Client: The target is an NAD(+)--protein-arginine ADP-ribosyltransferase from an unclassified Curtobacterium, or possibly one domain of it: MVDTSERVQVLLHALSKLPATAGIVFHGGALPGHFRLVGEFSLRGLTATSSDPDVASEGDTVDGLVAFRSRTGRSIAPFSAHPDEREVVFLPGSRFRLVGDVQVERRGVLVTVLDEVIDGAATDDPDALLQACADAIADHEPTHRAPTTPGKFTAELF

My starting design is an 80-residue minibinder: MPELSEEEVLEAWRKFLKGSFSKDVVKNGIKALEKAKKKAKKEGKSKEAQEYVEFQLGIHREILQVLEEVEEEEEEEEEQ

This is the structural model for those sequences.
């Protein structure tokens, strides 16, 4: 167990050297209720996201999306067997603030929107962020990809 | 807040590694970067270009080490 914890630290060290990826990325499913209640939180897991909402929902196998405005997410495409999934990973300890929810009528999906928190900074224009997430999904050309690791983009957040 | 045990968190991280990283892709990346390192040195590329290749090699090698250690643990568990 100690060796496993040290191994994760080596991984986190390596990933922290990668350039940050800014922008909106998605994870399939819903924000767990305990995070919704507190409104600002850190995640303990490595969180897989994709800029492609069809990838994130794993072909619409789950209801809903969680959208993140990334400031420190790391693209791991160079290390992936499926770089076209456009995977972006948030490291453990990344902080997020619940901005709100937006229904995207064209896709029939409820999107929970989070903003990554850096140094306690406020979300400048929360309505603009909600709209940007809705637009990214509404304007997205549908793709249909079989998941190569089922559950990766839809695993419950913790 | 729900509390996952340390063991549950570590298992979730292990599953993440297997799902997001390909050992073969990382190995092929290292081979390509080693070739790029030799070529950059032979052709006298800038110091910055050579440092970037070394930086990428370091990242790839750290990731590969983690992936190999996870594989070794799984093999030992299966042999028990």
């Amino acid at each position: 167990m100690v060796d496993t914890s040290e191994r994760v630290q080596v991984l986190l060290h390596a990933l922290s050297k990668l350039p940050a990826t800014a922008g909106i990325v998605f994870h399939g499913g819903a924000l767990p209720g305990h995070f919704r209640l507190v409104g600002e939180f850190s995640l303990r897991g490595l969180t897989a996201t994709s800029s492609d909402p069809d990838v994130a929902s794993e072909g619409d196998t789950v209801d809903g999306l969680v959208a993140f405005r990334s400031r420190t997410g790391r693209s791991i495409a160079p290390f992936s067997a499926h770089p076209d999934e456009r995977e972006v990973v948030f490291l453990p300890g990344s902080r997020f603030r619940l901005v709100g929810d937006v229904q995207v009528e064209r896709r029939g999906v409820l999107v929970t929107v989070l903003d990554e928190v850096i140094d306690g900074a406020a979300t400048d224009d929360p309505d603009a962020l909600l709209q940007a997430c809705a637009d990214a999904i509404a304007d997205h050309e549908p793709t249909h990809r079989a998941p190569t690791t089922p559950g990766k983009f839809t695993a419950e957040l913790f | 807040m729900p509390e996952l045990s340390e063991e549950e968190v570590l298992e979730a991280w292990r599953k993440f590694l297997k799902g997001s990283f390909s050992k073969d892709v990382v190995k092929n990346g290292i081979k390509a970067l080693e070739k790029a390192k030799k070529k950059a040195k032979k052709e006298g590329k800038s110091k910055e270009a050579q440092e970037y290749v070394e930086f990428q090699l370091g990242i790839h090698r750290e990731i590969l080490q983690v992936l190999e250690e996870v594989e070794e643990e799984e093999e030992e568990e299966e042999e028990q």

How does it sit?

Consultant: All structures and changes in binding here are computational predictions, not measurements. The binder's first helix lays Trp13 and Phe16 against a hydrophobic patch around the target's Leu46. The following loop and second helix meet the target's Phe79, as does the third helix, which also runs along the target helix bearing Arg7 and Lys17. This design is our first baseline, and each variant builds on the baseline of the moment.

Client: What happens if the binder's glutamate 3 goes to leucine and valine 70 to alanine?

Consultant: The variant ranks about the same, so neither mutation is kept. Before and after, loop position 3 only grazes the target's Arg44, and position 70 in the third helix only grazes its Arg7.

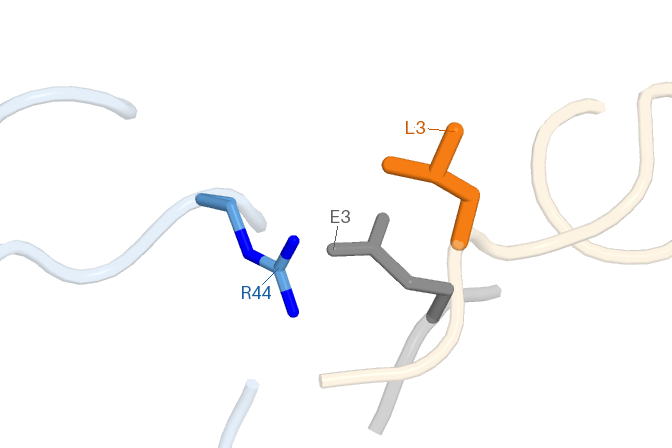
Glutamate 3 to leucine beside Arg44, with the old side chain gray, the new one orange and target residues blue. These views use one predicted model apiece and draw its polar contacts as dashes; a bond that most other predictions lack is treated as absent in the text.

Client: And histidine 60 to serine with isoleucine 63 to arginine?

Consultant: That ranks far worse, with no reliable placement on the target. Both third-helix residues originally rest against the target's Phe79. Shrinking one and charging the other probably spoils that ring's surroundings.

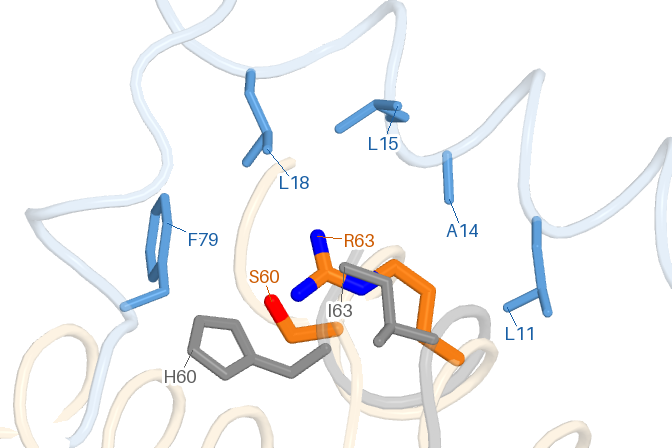
Histidine 60 to serine and isoleucine 63 to arginine, near the target's Leu11, Leu15 and Phe79.

Client: What about glutamate 62 to phenylalanine and glutamate 73 to glutamine?

Consultant: It ranks worse. The third helix loses two salt bridges, from Glu62 to the target's Lys17 and from Glu73 to its Arg7. Phe62 now lies against the target's Val10 and Leu11, and Gln73 hydrogen-bonds to its Thr4, apparently without making up the loss.

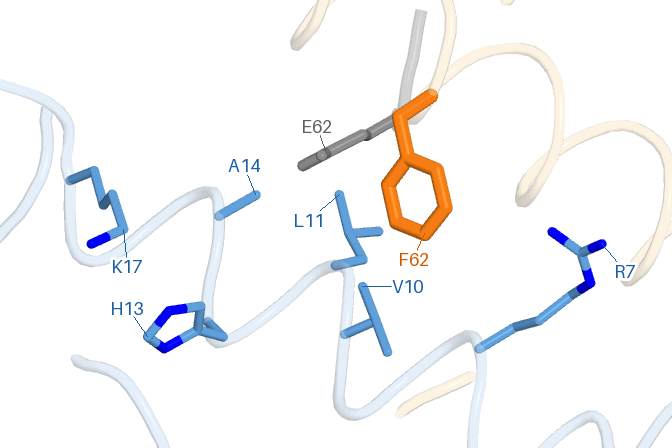
Glutamate 62 to phenylalanine, near the target's Val10, Leu11 and Lys17.

Client: Tryptophan 13 to phenylalanine, together with serine 20 to isoleucine?

Consultant: The pair ranks far worse, and its position becomes uncertain. In the baseline, Trp13 covers the target's Val8, Leu46 and Pro92 and hydrogen-bonds to its Arg44 backbone, while Ser20 bonds to its Glu87. Neither new side chain can hydrogen-bond, but this variant cannot show which loss matters.

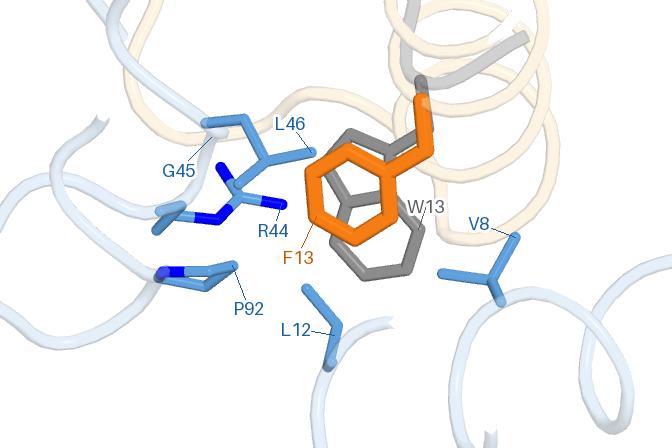
Tryptophan 13 to phenylalanine, near the target's Val8, Arg44, Leu46 and Pro92.

Client: Suppose valine 25 and isoleucine 59 both go to glutamine.

Consultant: Then the design ranks far worse. In the second helix, Gln25 keeps valine's contacts with the target's Phe79 and Ser80. In the third, Gln59 swaps packing against the target's Ala14, Lys17, Leu18 and Phe79 for a hydrogen bond to the Ala14 backbone, and Glu62's salt bridge disappears. Lost hydrophobic packing is a plausible cause.

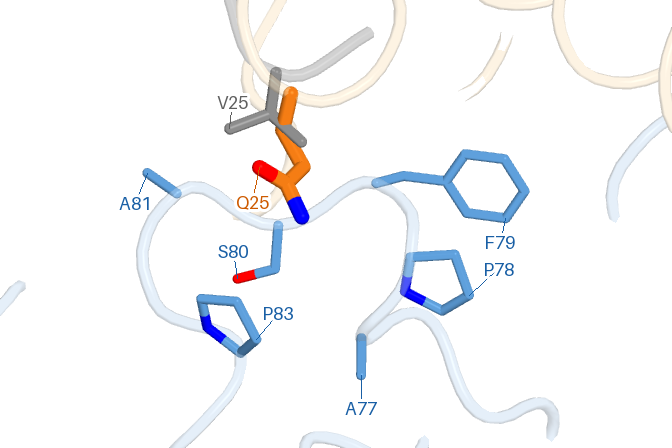
Valine 25 to glutamine, near the target's Phe79 and Ser80.

Client: How about phenylalanine 16 to asparagine and isoleucine 63 to asparagine?

Consultant: This ranks far worse, and no dependable arrangement emerges. Phe16 normally covers the target's Leu46, Ala48 and Val89, and Ile63 touches its Phe79. Small polar residues probably leave one or both patches poorly covered.

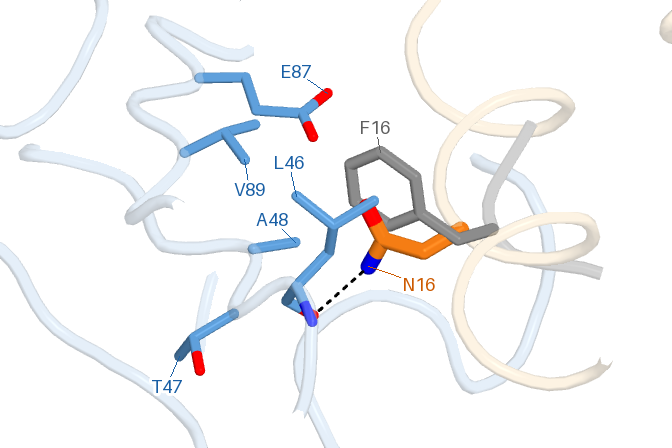
Phenylalanine 16 to asparagine, near the target's Leu46, Ala48 and Val89.

Client: And arginine 14 to methionine with phenylalanine 16 to glutamine?

Consultant: The ranking holds level, so the baseline stays. Met14 removes a positive charge near the target's Arg7 but makes no lasting contact. Gln16 keeps only Leu46 from the ring's target partners and adds a hydrogen bond to Glu87, which may offset the lost packing.

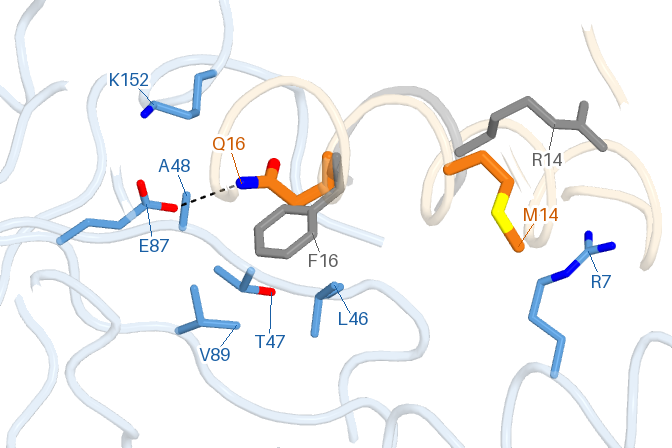
Arginine 14 to methionine and phenylalanine 16 to glutamine, near the target's Arg7, Leu46 and Glu87.

Client: What of glutamate 62 to glutamine and glutamate 73 to aspartate?

Consultant: The variant ranks about level and is not adopted. Asp73 preserves the salt bridge to the target's Arg7. Gln62 still touches its Ala14 but loses Val10 and the Lys17 bridge, so that bridge seems dispensable here.

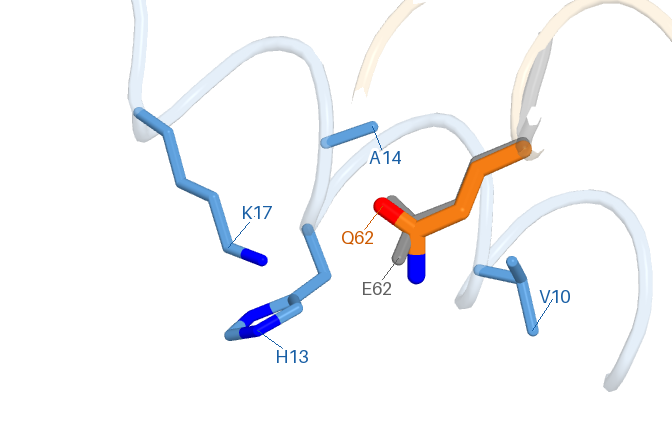
Glutamate 62 to glutamine, near the target's Val10, Ala14 and Lys17.

Client: Arginine 14 to glutamate, plus valine 26 to tryptophan?

Consultant: Together they rank far worse. Glu14 turns repulsion from the target's Arg7 into a salt bridge. However, Trp26 loses valine's contact with the target's Phe79, and the binder's Ser22 loses its backbone hydrogen bond to that residue. The bulky ring may disturb the fit there.

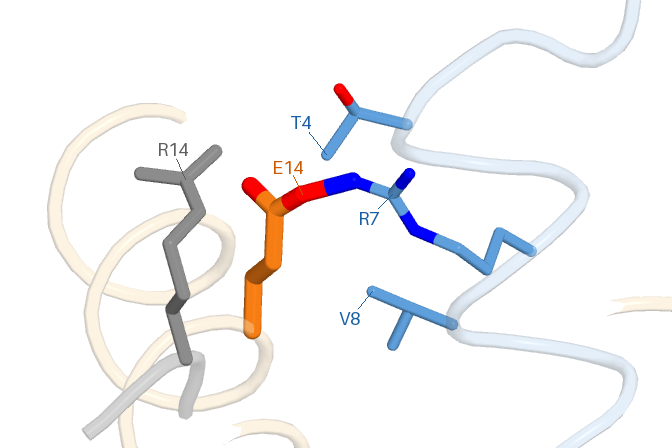
Arginine 14 to glutamate, near the target's Thr4 and Arg7.

Client: What if histidine 60 goes to leucine and glutamate 69 to glutamine?

Consultant: It ranks far worse, without a trustworthy bound structure. The mutations remove a ring that meets the target's Phe79 and a charge that pairs with its Arg7. Either could be responsible.

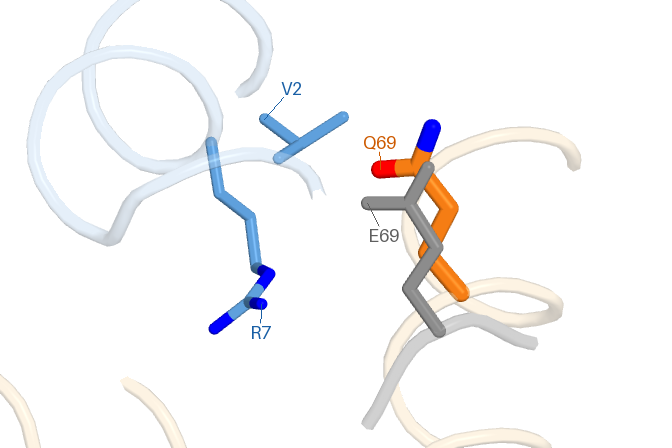
Glutamate 69 to glutamine, near the target's Val2 and Arg7.

Client: And glycine 19 to alanine with phenylalanine 21 to tyrosine?

Consultant: That combination ranks far worse. In the loop, Tyr21 keeps phenylalanine's contacts with the target's Leu15, Ile76 and Phe79. Ala19 touches the target's Thr149 but lacks glycine's backbone hydrogen bonds to Thr149 and Lys152. Crowding by the methyl or burial of the hydroxyl could explain it.

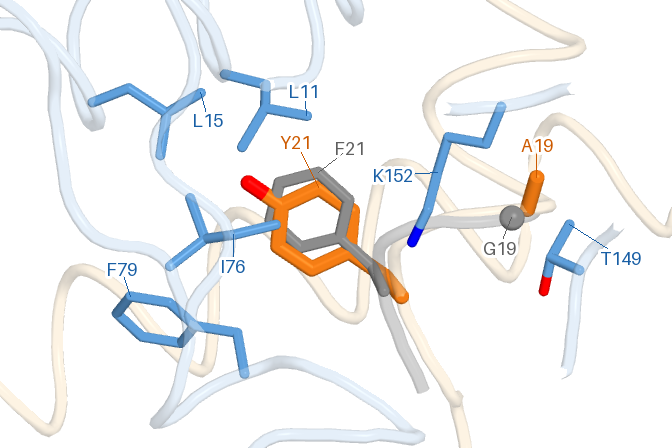
Glycine 19 to alanine and phenylalanine 21 to tyrosine, near the target's Leu15, Ile76, Phe79 and Thr149.

Client: How do leucine 4 to lysine and leucine 10 to methionine fare?

Consultant: They leave the ranking essentially unchanged and are dropped. Lys4 still touches the target's Phe158 and bonds to its Arg44 through the binder's backbone, which needs no particular side chain. Met10 meets the target's Thr4 as leucine does.

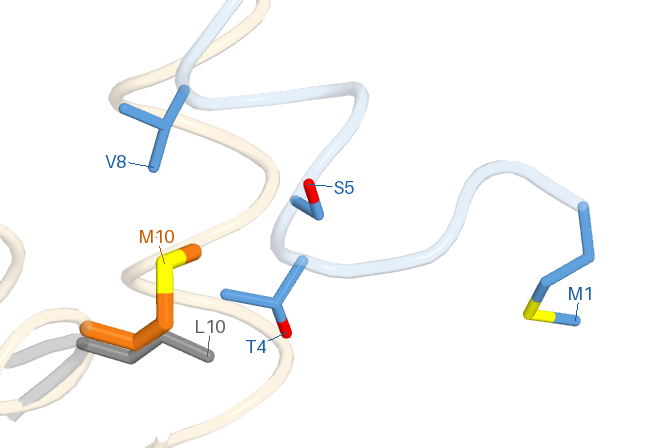
Leucine 10 to methionine, near the target's Thr4 and Val8.

Client: Phenylalanine 16 to tyrosine, with histidine 60 to phenylalanine?

Consultant: This ranks better and becomes the baseline. Tyr16 keeps the ring's packing against the target's Leu46, Ala48 and Val89 and adds a hydrogen bond to its Glu87. Phe60 offers the target's Phe79 a more hydrophobic ring than histidine. Both look suitable, but their contributions cannot be separated.

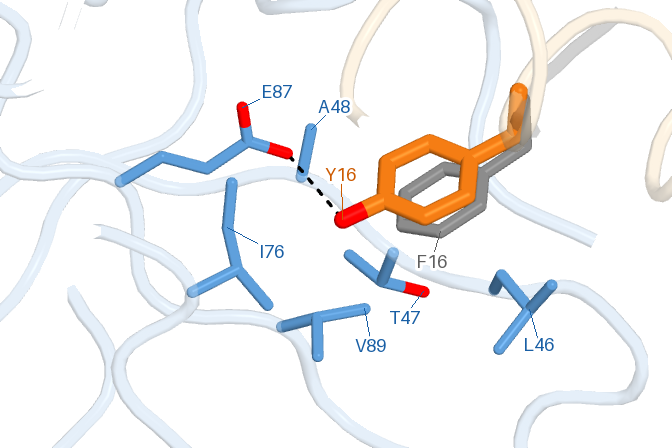
Phenylalanine 16 to tyrosine, near the target's Leu46, Glu87 and Val89.

Client: What about valine 26 to isoleucine and isoleucine 59 to valine?

Consultant: The ranking barely moves, and the baseline stands. Ile26 still meets the target's Phe79. Val59 keeps the target's Lys17 but no longer reaches Ala14 or Leu18, so those contacts appear expendable in this pairing.

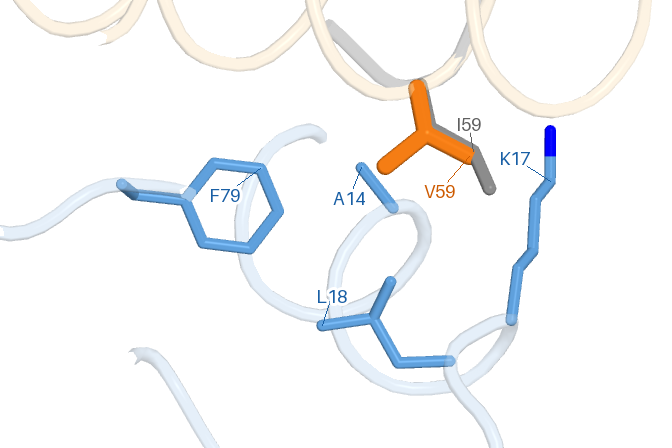
Isoleucine 59 to valine, near the target's Ala14, Lys17 and Leu18.

Client: And tryptophan 13 to phenylalanine, now with serine 20 to histidine?

Consultant: The variant ranks better, and both mutations join the baseline. Phe13 retains the target's Val8, Gly45 and Pro92, losing Leu46 and the Arg44 backbone bond. His20 keeps serine's hydrogen bond to the target's Glu87, loses the one to Lys152, and packs against both. Gly19's backbone bonds vanish too, so they seem inessential. Since Phe13 is accommodated, Ile20 is the likelier cause of the earlier drop, although the baseline has changed since.

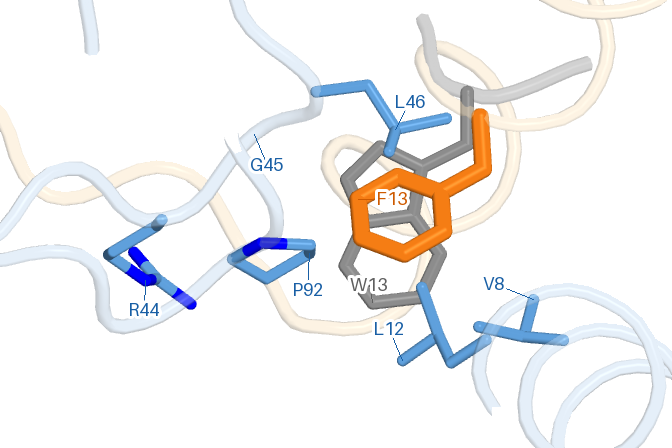
Tryptophan 13 to phenylalanine, near the target's Val8, Gly45 and Pro92.

Client: Suppose tyrosine 16 goes to leucine and glutamate 72 to glutamine.

Consultant: It ranks far worse, with no convincing placement. Glu72 has no persistent target contact, so suspicion falls on Leu16, which has neither a ring to cover the target's Leu46, Ala48 and Val89 nor a polar group for its Glu87.

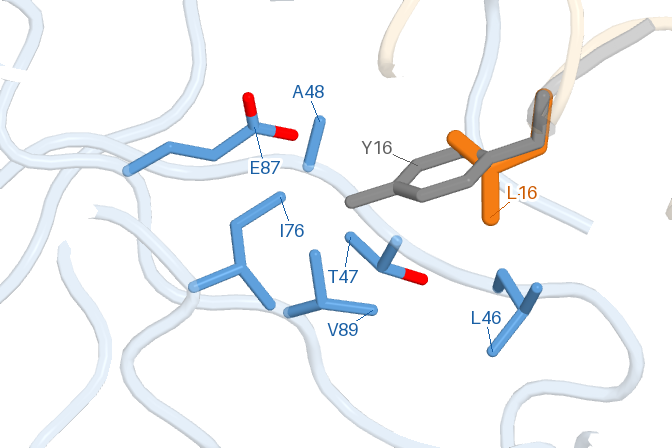
Tyrosine 16 to leucine, near the target's Leu46, Glu87 and Val89.

Client: Histidine 20 to lysine, along with glutamate 62 to leucine?

Consultant: These rank far worse and leave the binder's position unresolved. Lysine could pair with the target's Glu87 in place of histidine, but may be repelled by its Lys152. Leucine cannot reproduce Glu62's hydrogen bond to the target's His13 or its bridge to Lys17.

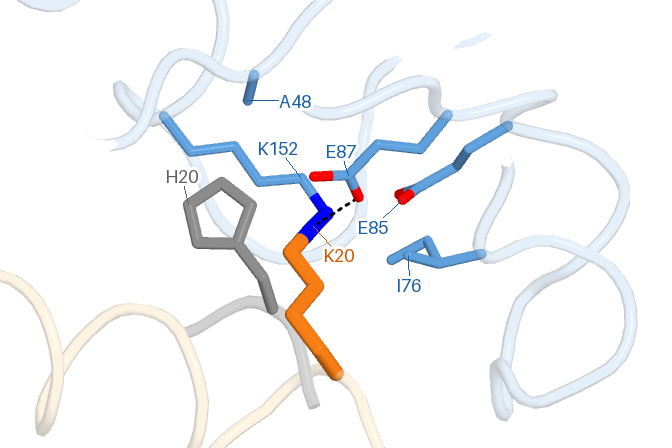
Histidine 20 to lysine, near the target's Glu87 and Lys152.

Client: What happens with phenylalanine 55 to asparagine and glutamine 56 to methionine?

Consultant: The design ranks much as before, so neither stays. Asn55 gives up the ring's contact with the target's Lys17, while Met56 brushes its Leu18, where glutamine has no steady partner. This stretch of the third helix seems peripheral.

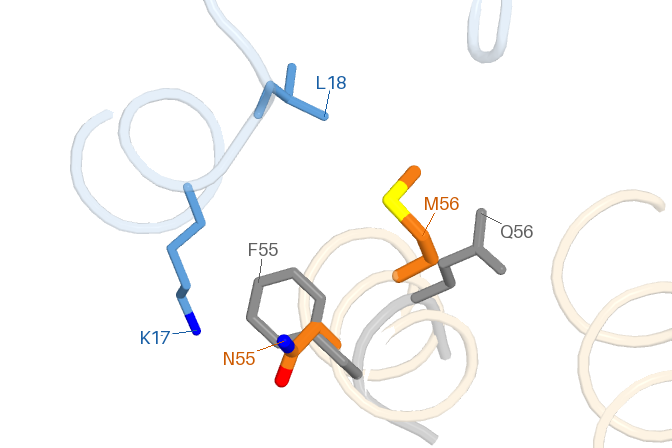
Phenylalanine 55 to asparagine and glutamine 56 to methionine, near the target's Lys17 and Leu18.

Client: And lysine 27 to arginine with isoleucine 63 to valine?

Consultant: There is no real change in rank, and the baseline remains. Neither residue at 27 engages the target steadily. Val63 keeps the target's Phe79 and trades Ala14 for Leu11, suggesting that a smaller hydrophobic residue suffices.

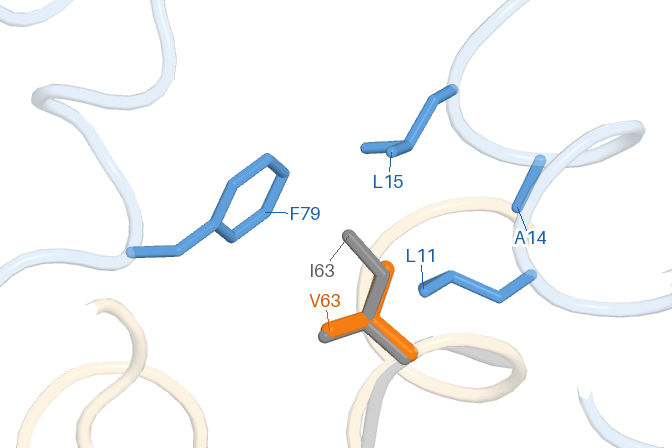
Isoleucine 63 to valine, near the target's Leu11, Ala14 and Phe79.

Client: Which design is best overall?

Consultant: The one carrying Phe13, Tyr16, His20 and Phe60, which ranks better than the start and has a confidently predicted interface: MPELSEEEVLEAFRKYLKGHFSKDVVKNGIKALEKAKKKAKKEGKSKEAQEYVEFQLGIFREILQVLEEVEEEEEEEEEQ

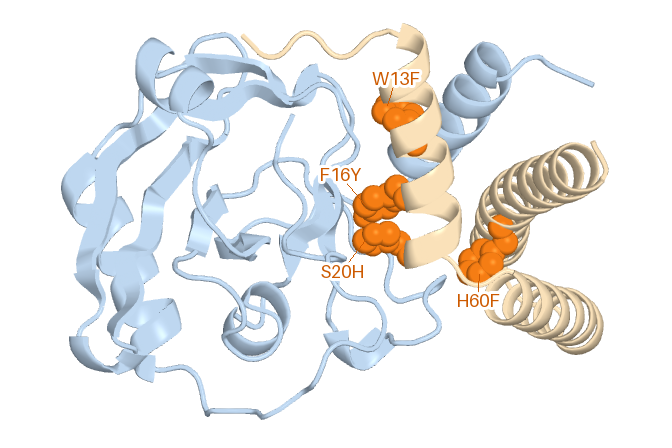
The whole final complex, with the target pale blue, the binder pale orange and side chains that differ from the start as orange spheres.

Client: So what does this target want from a binder?

Consultant: The predictions favor an aromatic residue at binder position 13, over the target's Val8 and Pro92, and one at 16 that both covers its Leu46 patch and hydrogen-bonds to its Glu87, as tyrosine does. At 20, they favor a hydrogen-bond donor such as histidine. Around the target's Phe79, they favor phenylalanine at 21 and 60 and modest hydrophobic residues at 25, 26 and 63, with another nearby at 59. Acidic residues at 69 and 73 complement the target's Arg7, and glutamate or glutamine suits 62.

Avoid polar residues at 25, 59 and 63, tryptophan at 26, leucine or asparagine at 16, isoleucine or lysine at 20, non-aromatic residues at 60, hydrophobic ones at 62, and enlarging 19 and 21 together. Because mutations come in pairs, these warnings remain inferences about any single position.